Researcher: The target is an HPt domain-containing protein from Rhizobiaceae.

Target sequence: MQEPGKTLDEMTLRERSNIMSMVAEALEETAGQAQEIGDIRYAANSSCLAHTIRGLVSDLSPRELRAATILLEQGISLVASFENRMRGGSTLQ

Starting minibinder: SEKEKKIIKAFKKLAEKAGIDAEKVVELLEKIFNSKGEEAKELAEELMSIDEDLRDLKEAIYAIVEMVENS

Co-folded model of the target and the binder:
């Protein structure tokens, strides 16, 4: 199985599609979680990134591969940022 | 292209949820997809200047610019 952070260059088209879909799904899940706690800005941003990734997943050309890699890295970073805020962001209340 | 339409739709949804001018966002993205090189970068900066919510997605916007530059 592929580990997080691996390059899309080393993957088949099916593996690429699977990874992109997994990251998009994670972004949709964190968008839902952010919505529940009232972080509407994060929810909208996470959802937008998820749909952008899904838009690229269907037929990725070699020229689009670098863009897809950047989007995946940003998606992973956005999910991690949310998790860090939830973990370390016990409210001041 | 269908990929471009899907991407534009995603940003339109963001703009609608965030209360940003969704028609302007769509317009700028269409211009980015029809532009070349440095023009795409300038249009991306204009897109990000609309609202701070779009600045939070700057890396995604720059990925879109890079996709256009490599076309």
């Amino acid at each position: 199985m592929q580990e997080p952070g691996k390059t899309l260059d080393e993957m088949t088209l099916r593996e690429r599609s699977n990874i992109m879909s997994m990251v998009a799904e994670a972004l949709e899940e964190t968008a839902g979680q952010a919505q529940e706690i009232g972080d509407i800005r994060y929810a909208a941003n996470s959802s937008c990134l998820a749909h952008t990734i899904r838009g690229l997943v269907s037929d990725l050309s070699p020229r689009e591969l670098r863009a897809a890699t950047i989007l995946l890295e940003q998606g992973i970073s956005l999910v991690a940022s949310f998790e860090n805020r939830m973990r370390g962001g016990s409210t001041l209340q | 292209s269908e990929k471009e339409k899907k991407i534009i739709k995603a940003f339109k949804k963001l703009a609608e949820k965030a209360g940003i001018d969704a028609e302007k966002v769509v317009e700028l993205l269409e211009k980015i997809f029809n532009s070349k090189g440095e023009e795409a970068k300038e249009l991306a900066e204009e897109l990000m200047s609309i609202d701070e919510d779009l600045r939070d997605l700057k890396e995604a916007i720059y990925a879109i610019v890079e996709m256009v530059e490599n076309s």

Modeller: All structures here, and all verdicts on whether a change helps binding, come from computation rather than measurement.

Researcher: What does L57F do in the binder's fourth helix?

Modeller: It gives a poorer predicted binder. Leucine rests against the target's N45 and C48, whereas the phenylalanine variant has no reliable placement. The ring may be too bulky there. We keep leucine.

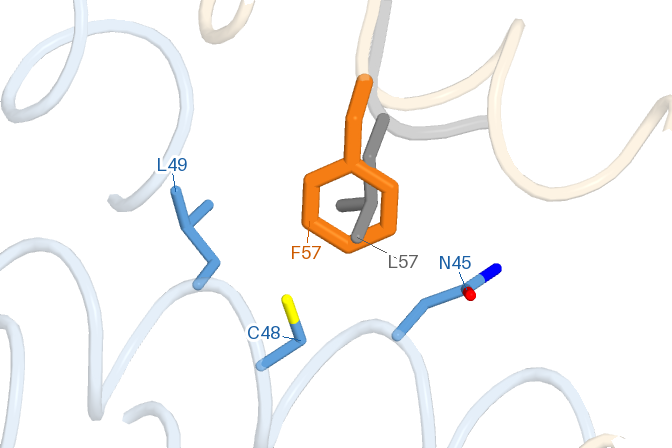
L57F beside target N45, C48 and L49, with the old side chain gray, the new one orange and target residues blue. The close-ups each come from a single predicted structure, whose polar contacts are dashed; only those that persist from model to model count as bonds in the text.

Researcher: And M67V, further along that helix?

Modeller: Predicted binding is about the same. Methionine reaches target L56, E64 and A67, while the shorter valine touches only E64. The binder's K3 picks up target L56, which perhaps compensates. Methionine stays.

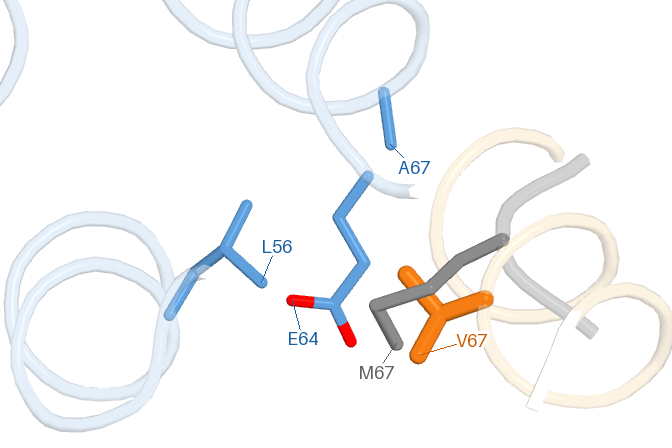
M67V with target L56, E64 and A67.

Researcher: What about L14F, in the first helix?

Modeller: The calculation favors it. Phenylalanine meets the same target residues as leucine, A44, N45 and C48, and its broad ring may cover this patch of small side chains more fully. Elsewhere, binder K3 gains contact with target L56, while binder D53 and L57 lose packing against target R41 and N45, respectively. F14 enters the working design.

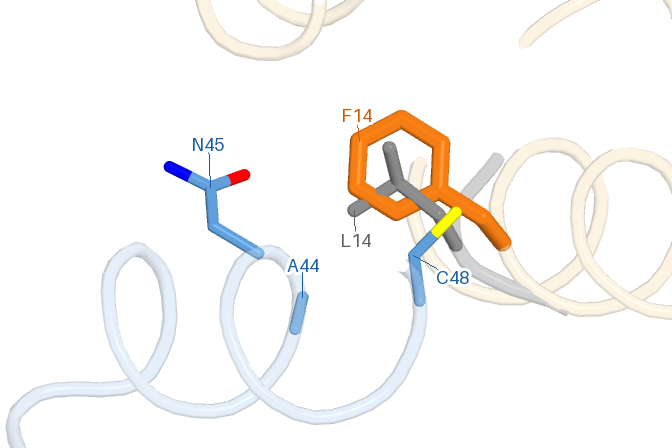
L14F with target A44, N45 and C48.

Researcher: Suppose we make F11L, a turn away.

Modeller: That variant is far less likely to bind, by the model. F11 lies against target C48, and with leucine the complex becomes uncertain. The ring probably fills space that leucine cannot, and may also brace the binder's own helices. F11 remains.

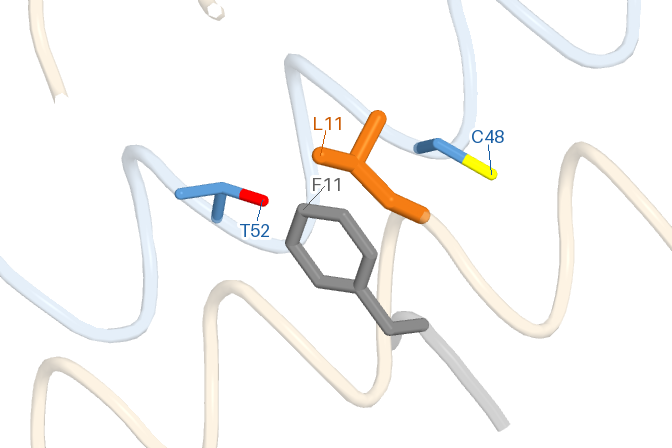
F11L with target C48 and T52.

Researcher: How does L57I fare?

Modeller: It is strongly disfavored by the calculation. In the working design, leucine touches target C48; isoleucine yields no trustworthy arrangement. The two are equal in size, so I suspect shape: isoleucine branches next to the backbone, which suits a helix less well. We leave it out.

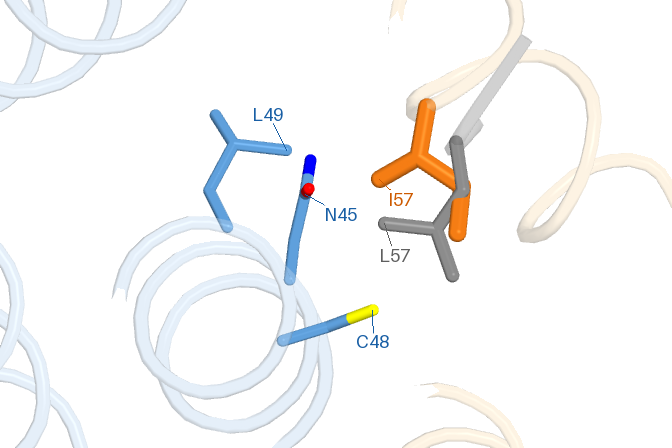
L57I with target N45, C48 and L49.

Researcher: What happens with A63T, in the fourth helix?

Modeller: The result is a much poorer predicted binder. Alanine nestles among target A67, I70 and L71, and the threonine variant cannot be placed with confidence. This nonpolar spot likely has little room for a branched side chain with a hydroxyl. Alanine stays.

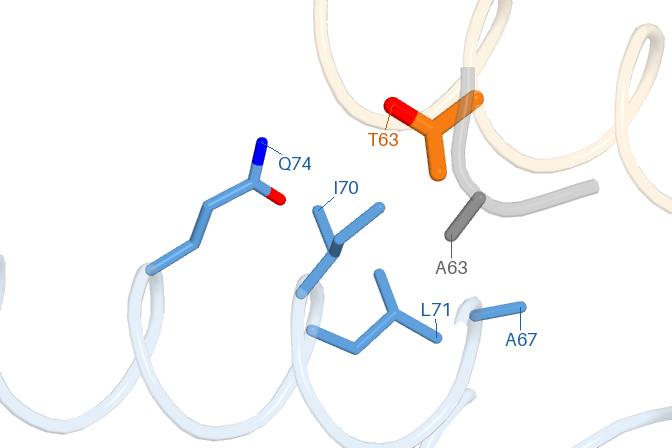
A63T with target A67, I70, L71 and Q74.

Researcher: And reversing a binder charge with D56K?

Modeller: Binding becomes less likely, by the model. In the working design, D56 forms a salt bridge with target R41. The lysine variant has no dependable pose, plausibly because it removes that pairing and sets like charges together. We retain aspartate.

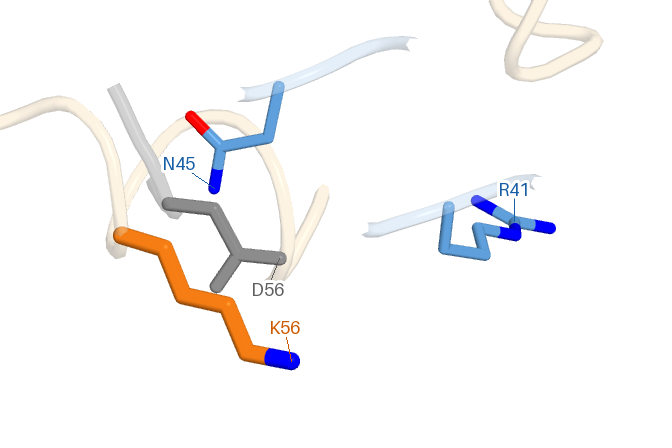
D56K with target R41 and N45.

Researcher: What does the binder's E66Q do?

Modeller: The calculation disfavors it heavily. Glutamate lies along target R66 and A67 and forms a salt bridge with that arginine. With glutamine, the binding mode is unresolved. Since their shapes are nearly alike, the lost charge is the likely cause. E66 is kept.

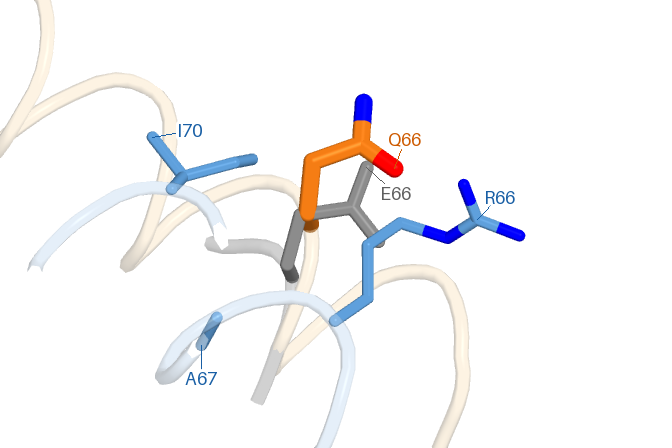
E66Q with target R66, A67 and I70.

Researcher: And E66M at the same position?

Modeller: It is a poorer predicted binder than the working design, so it is dropped. Methionine is long enough to lie along target R66 but cannot form a salt bridge, and no convincing complex emerges. The contacts don't explain why it costs less than glutamine.

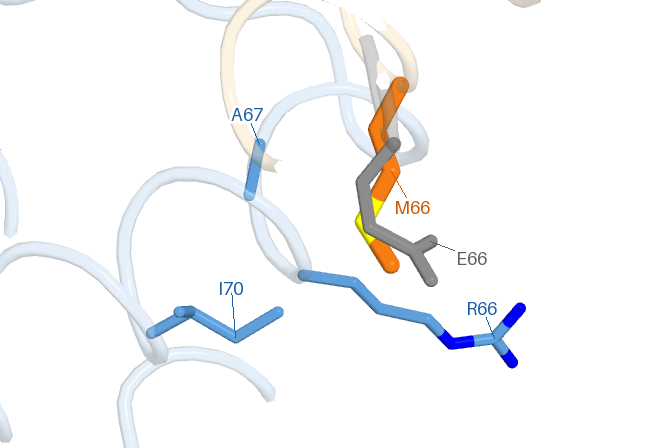
E66M with target R66, A67 and I70.

Researcher: In the first helix, what about A10L?

Modeller: By the model, it makes binding much less likely. Alanine sits against target H51, and the leucine variant finds no reliable fit. The helices probably approach too closely here for a larger side chain. A10 remains.

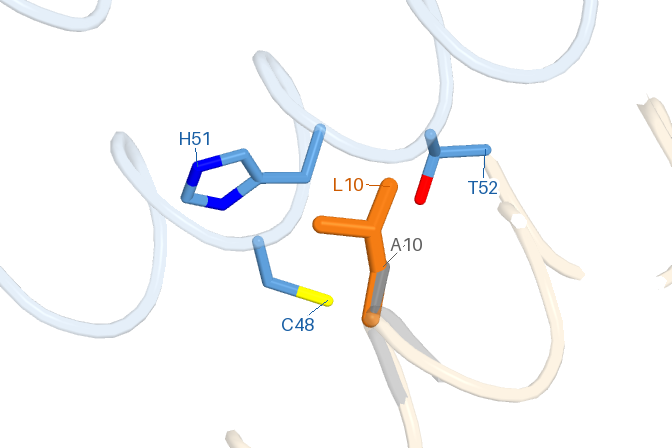
A10L, overlaid on the earlier design's pose, with target C48, H51 and T52.

Researcher: How does the binder take D56W?

Modeller: The calculation disfavors it. Tryptophan can stack against arginine, but it gives up the salt bridge with target R41, and the complex is left uncertain. Together with lysine, this suggests the position wants an acid. Aspartate stays.

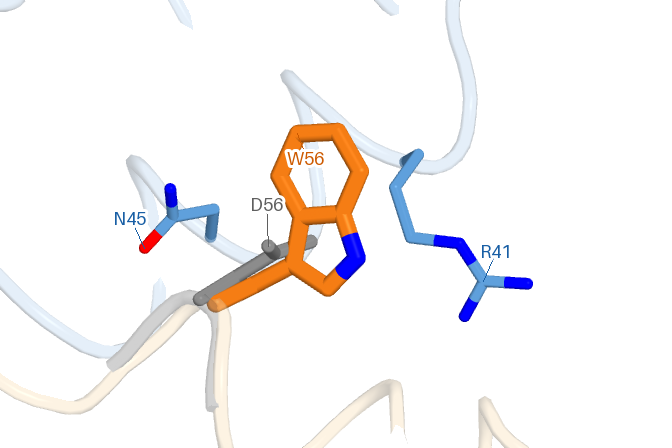
D56W with target R41 and N45.

Researcher: This trial combines K17Q in the first helix with D53G in the fourth. What follows?

Modeller: Together they make a better predicted binder. K17 has no consistent target contact in the working design, and glutamine only grazes target A44. Glycine gives up the salt bridge from D53 to target R41 and just brushes target N45. The binder's N70 also gains packing against target R63. These contacts don't readily explain the gain, and neither change can be credited alone. Both are carried forward.

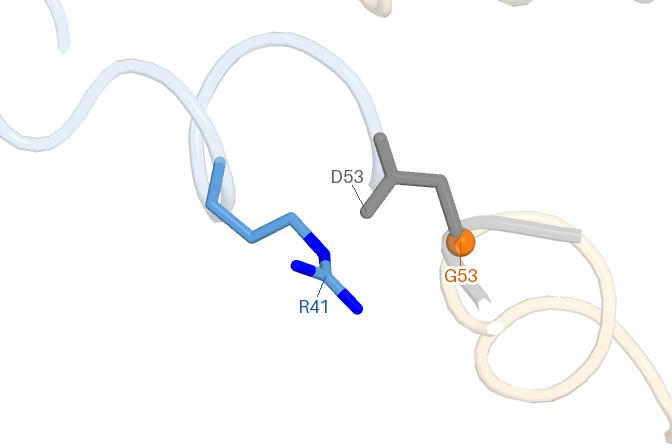
D53G with target R41.

Researcher: What if we shorten the binder's acid with E66D?

Modeller: That version is less likely to bind, by the model. In the current working design, glutamate's contact is with target A67; aspartate trades it for a salt bridge with target R66. Binder I7 and M67 gain contacts with target L56 and E64, respectively, while binder K6 loses target S58. Charge alone seems insufficient, and glutamate's reach and better helix-forming tendency may matter too. We keep E66.

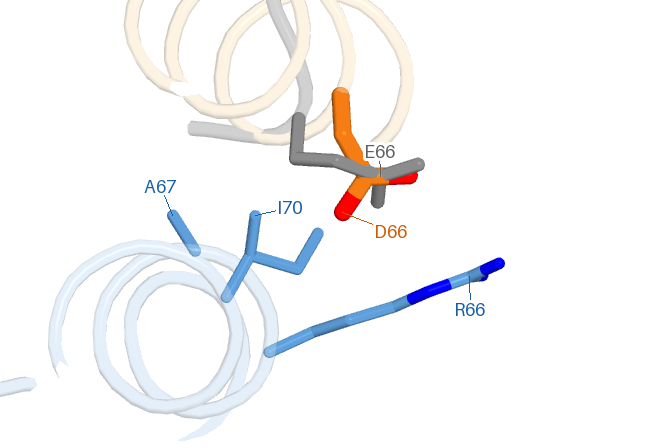
E66D with target R66, A67 and I70.

Researcher: And E59R, also in the fourth helix?

Modeller: It comes out a poorer predicted binder. Both side chains lie against target Q74. Binder M67 gains target A67, but binder E66 loses it, and binder K6 loses target S58. Added positive charge may be unwelcome on this arginine-bearing face, though the contacts don't settle that. E59 stays.

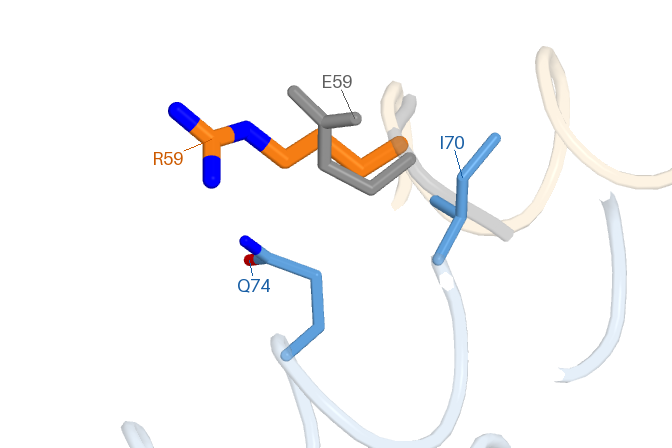
E59R with target I70 and Q74.

Researcher: What does the binder's L57Q do?

Modeller: The calculation favors it by a wide margin. Leucine here simply rests against target N45 and C48. Glutamine keeps the C48 contact and hydrogen-bonds to both the backbone and side chain of N45. Binder D56 now touches and hydrogen-bonds to N45 too, and binder E66 gains target I70. A slender side chain with a polar tip apparently suits this site, offering bonds that leucine, isoleucine and phenylalanine cannot. Q57 joins the working design.

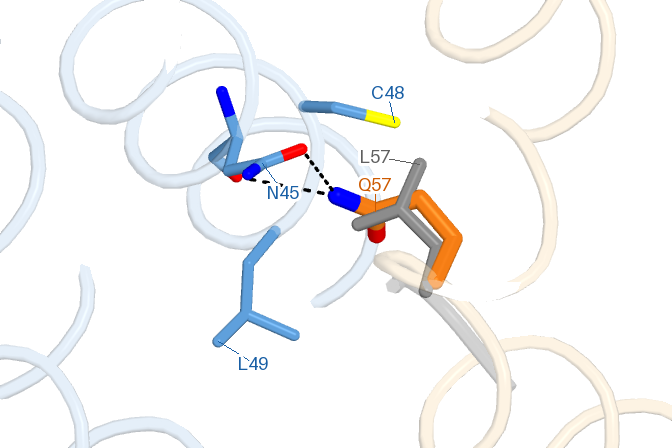
L57Q with target N45, C48 and L49.

Researcher: And N70S, near the binder's C-terminus?

Modeller: The model finds it more likely to bind. Asparagine hydrogen-bonds to target R66 and, through backbone, to target R63. Serine loses the R66 bond but tucks against R63 and bonds to its backbone, while binder K3 loses packing against target E64. The smaller residue may fit this target loop more comfortably. We adopt it.

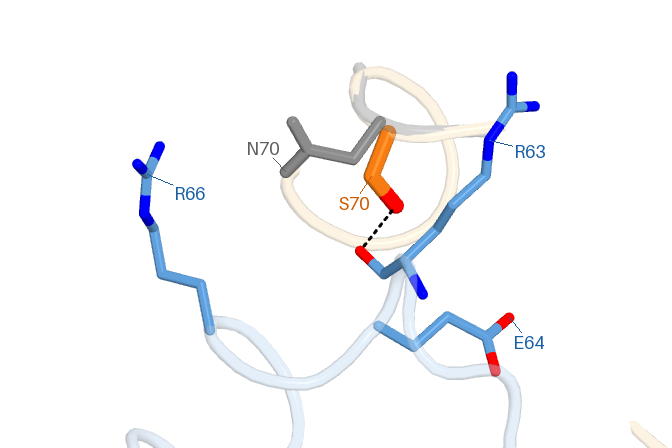
N70S with target R63, E64 and R66.

Researcher: Which design is best overall?

Modeller: The one carrying L14F, K17Q, D53G, L57Q and N70S. It is a far better predicted binder than the start, with a confidently modelled interface.

Final sequence: SEKEKKIIKAFKKFAEQAGIDAEKVVELLEKIFNSKGEEAKELAEELMSIDEGLRDQKEAIYAIVEMVESS

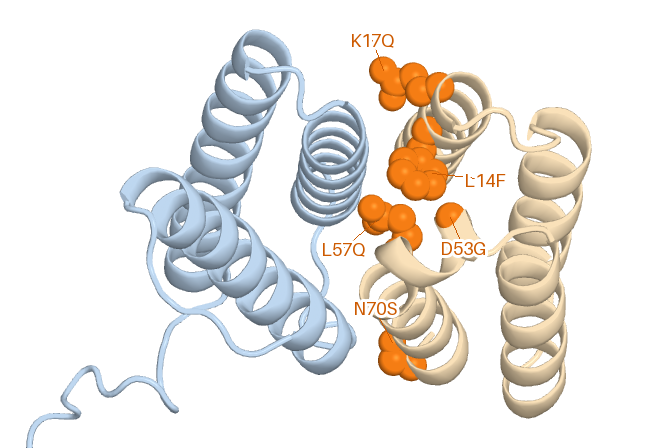
The whole final complex, with the target pale blue, the binder pale orange and side chains that differ from the start as orange spheres.

Researcher: So what does this target want from a binder?

Modeller: The predictions favor aromatic rings at binder positions 11 and 14, around target C48, and alanines at 10 and 63, facing target H51 and the A67, I70 and L71 patch. They favor glutamine at 57, bonding to target N45, and serine at 70 beside target R63. Acids are preferred at 56 and 66, opposite target R41 and R66, with glutamate's length at 66, and glutamate also beats arginine at 59. Binder K3, K6 and I7 contact the target from T52 to E64, but no trial changes them, and position 67 tolerates valine. The calculations argue against enlarging those alanines, shrinking F11, placing a ring or branched hydrophobe at 57, or neutralizing or reversing the acids at 56 and 66.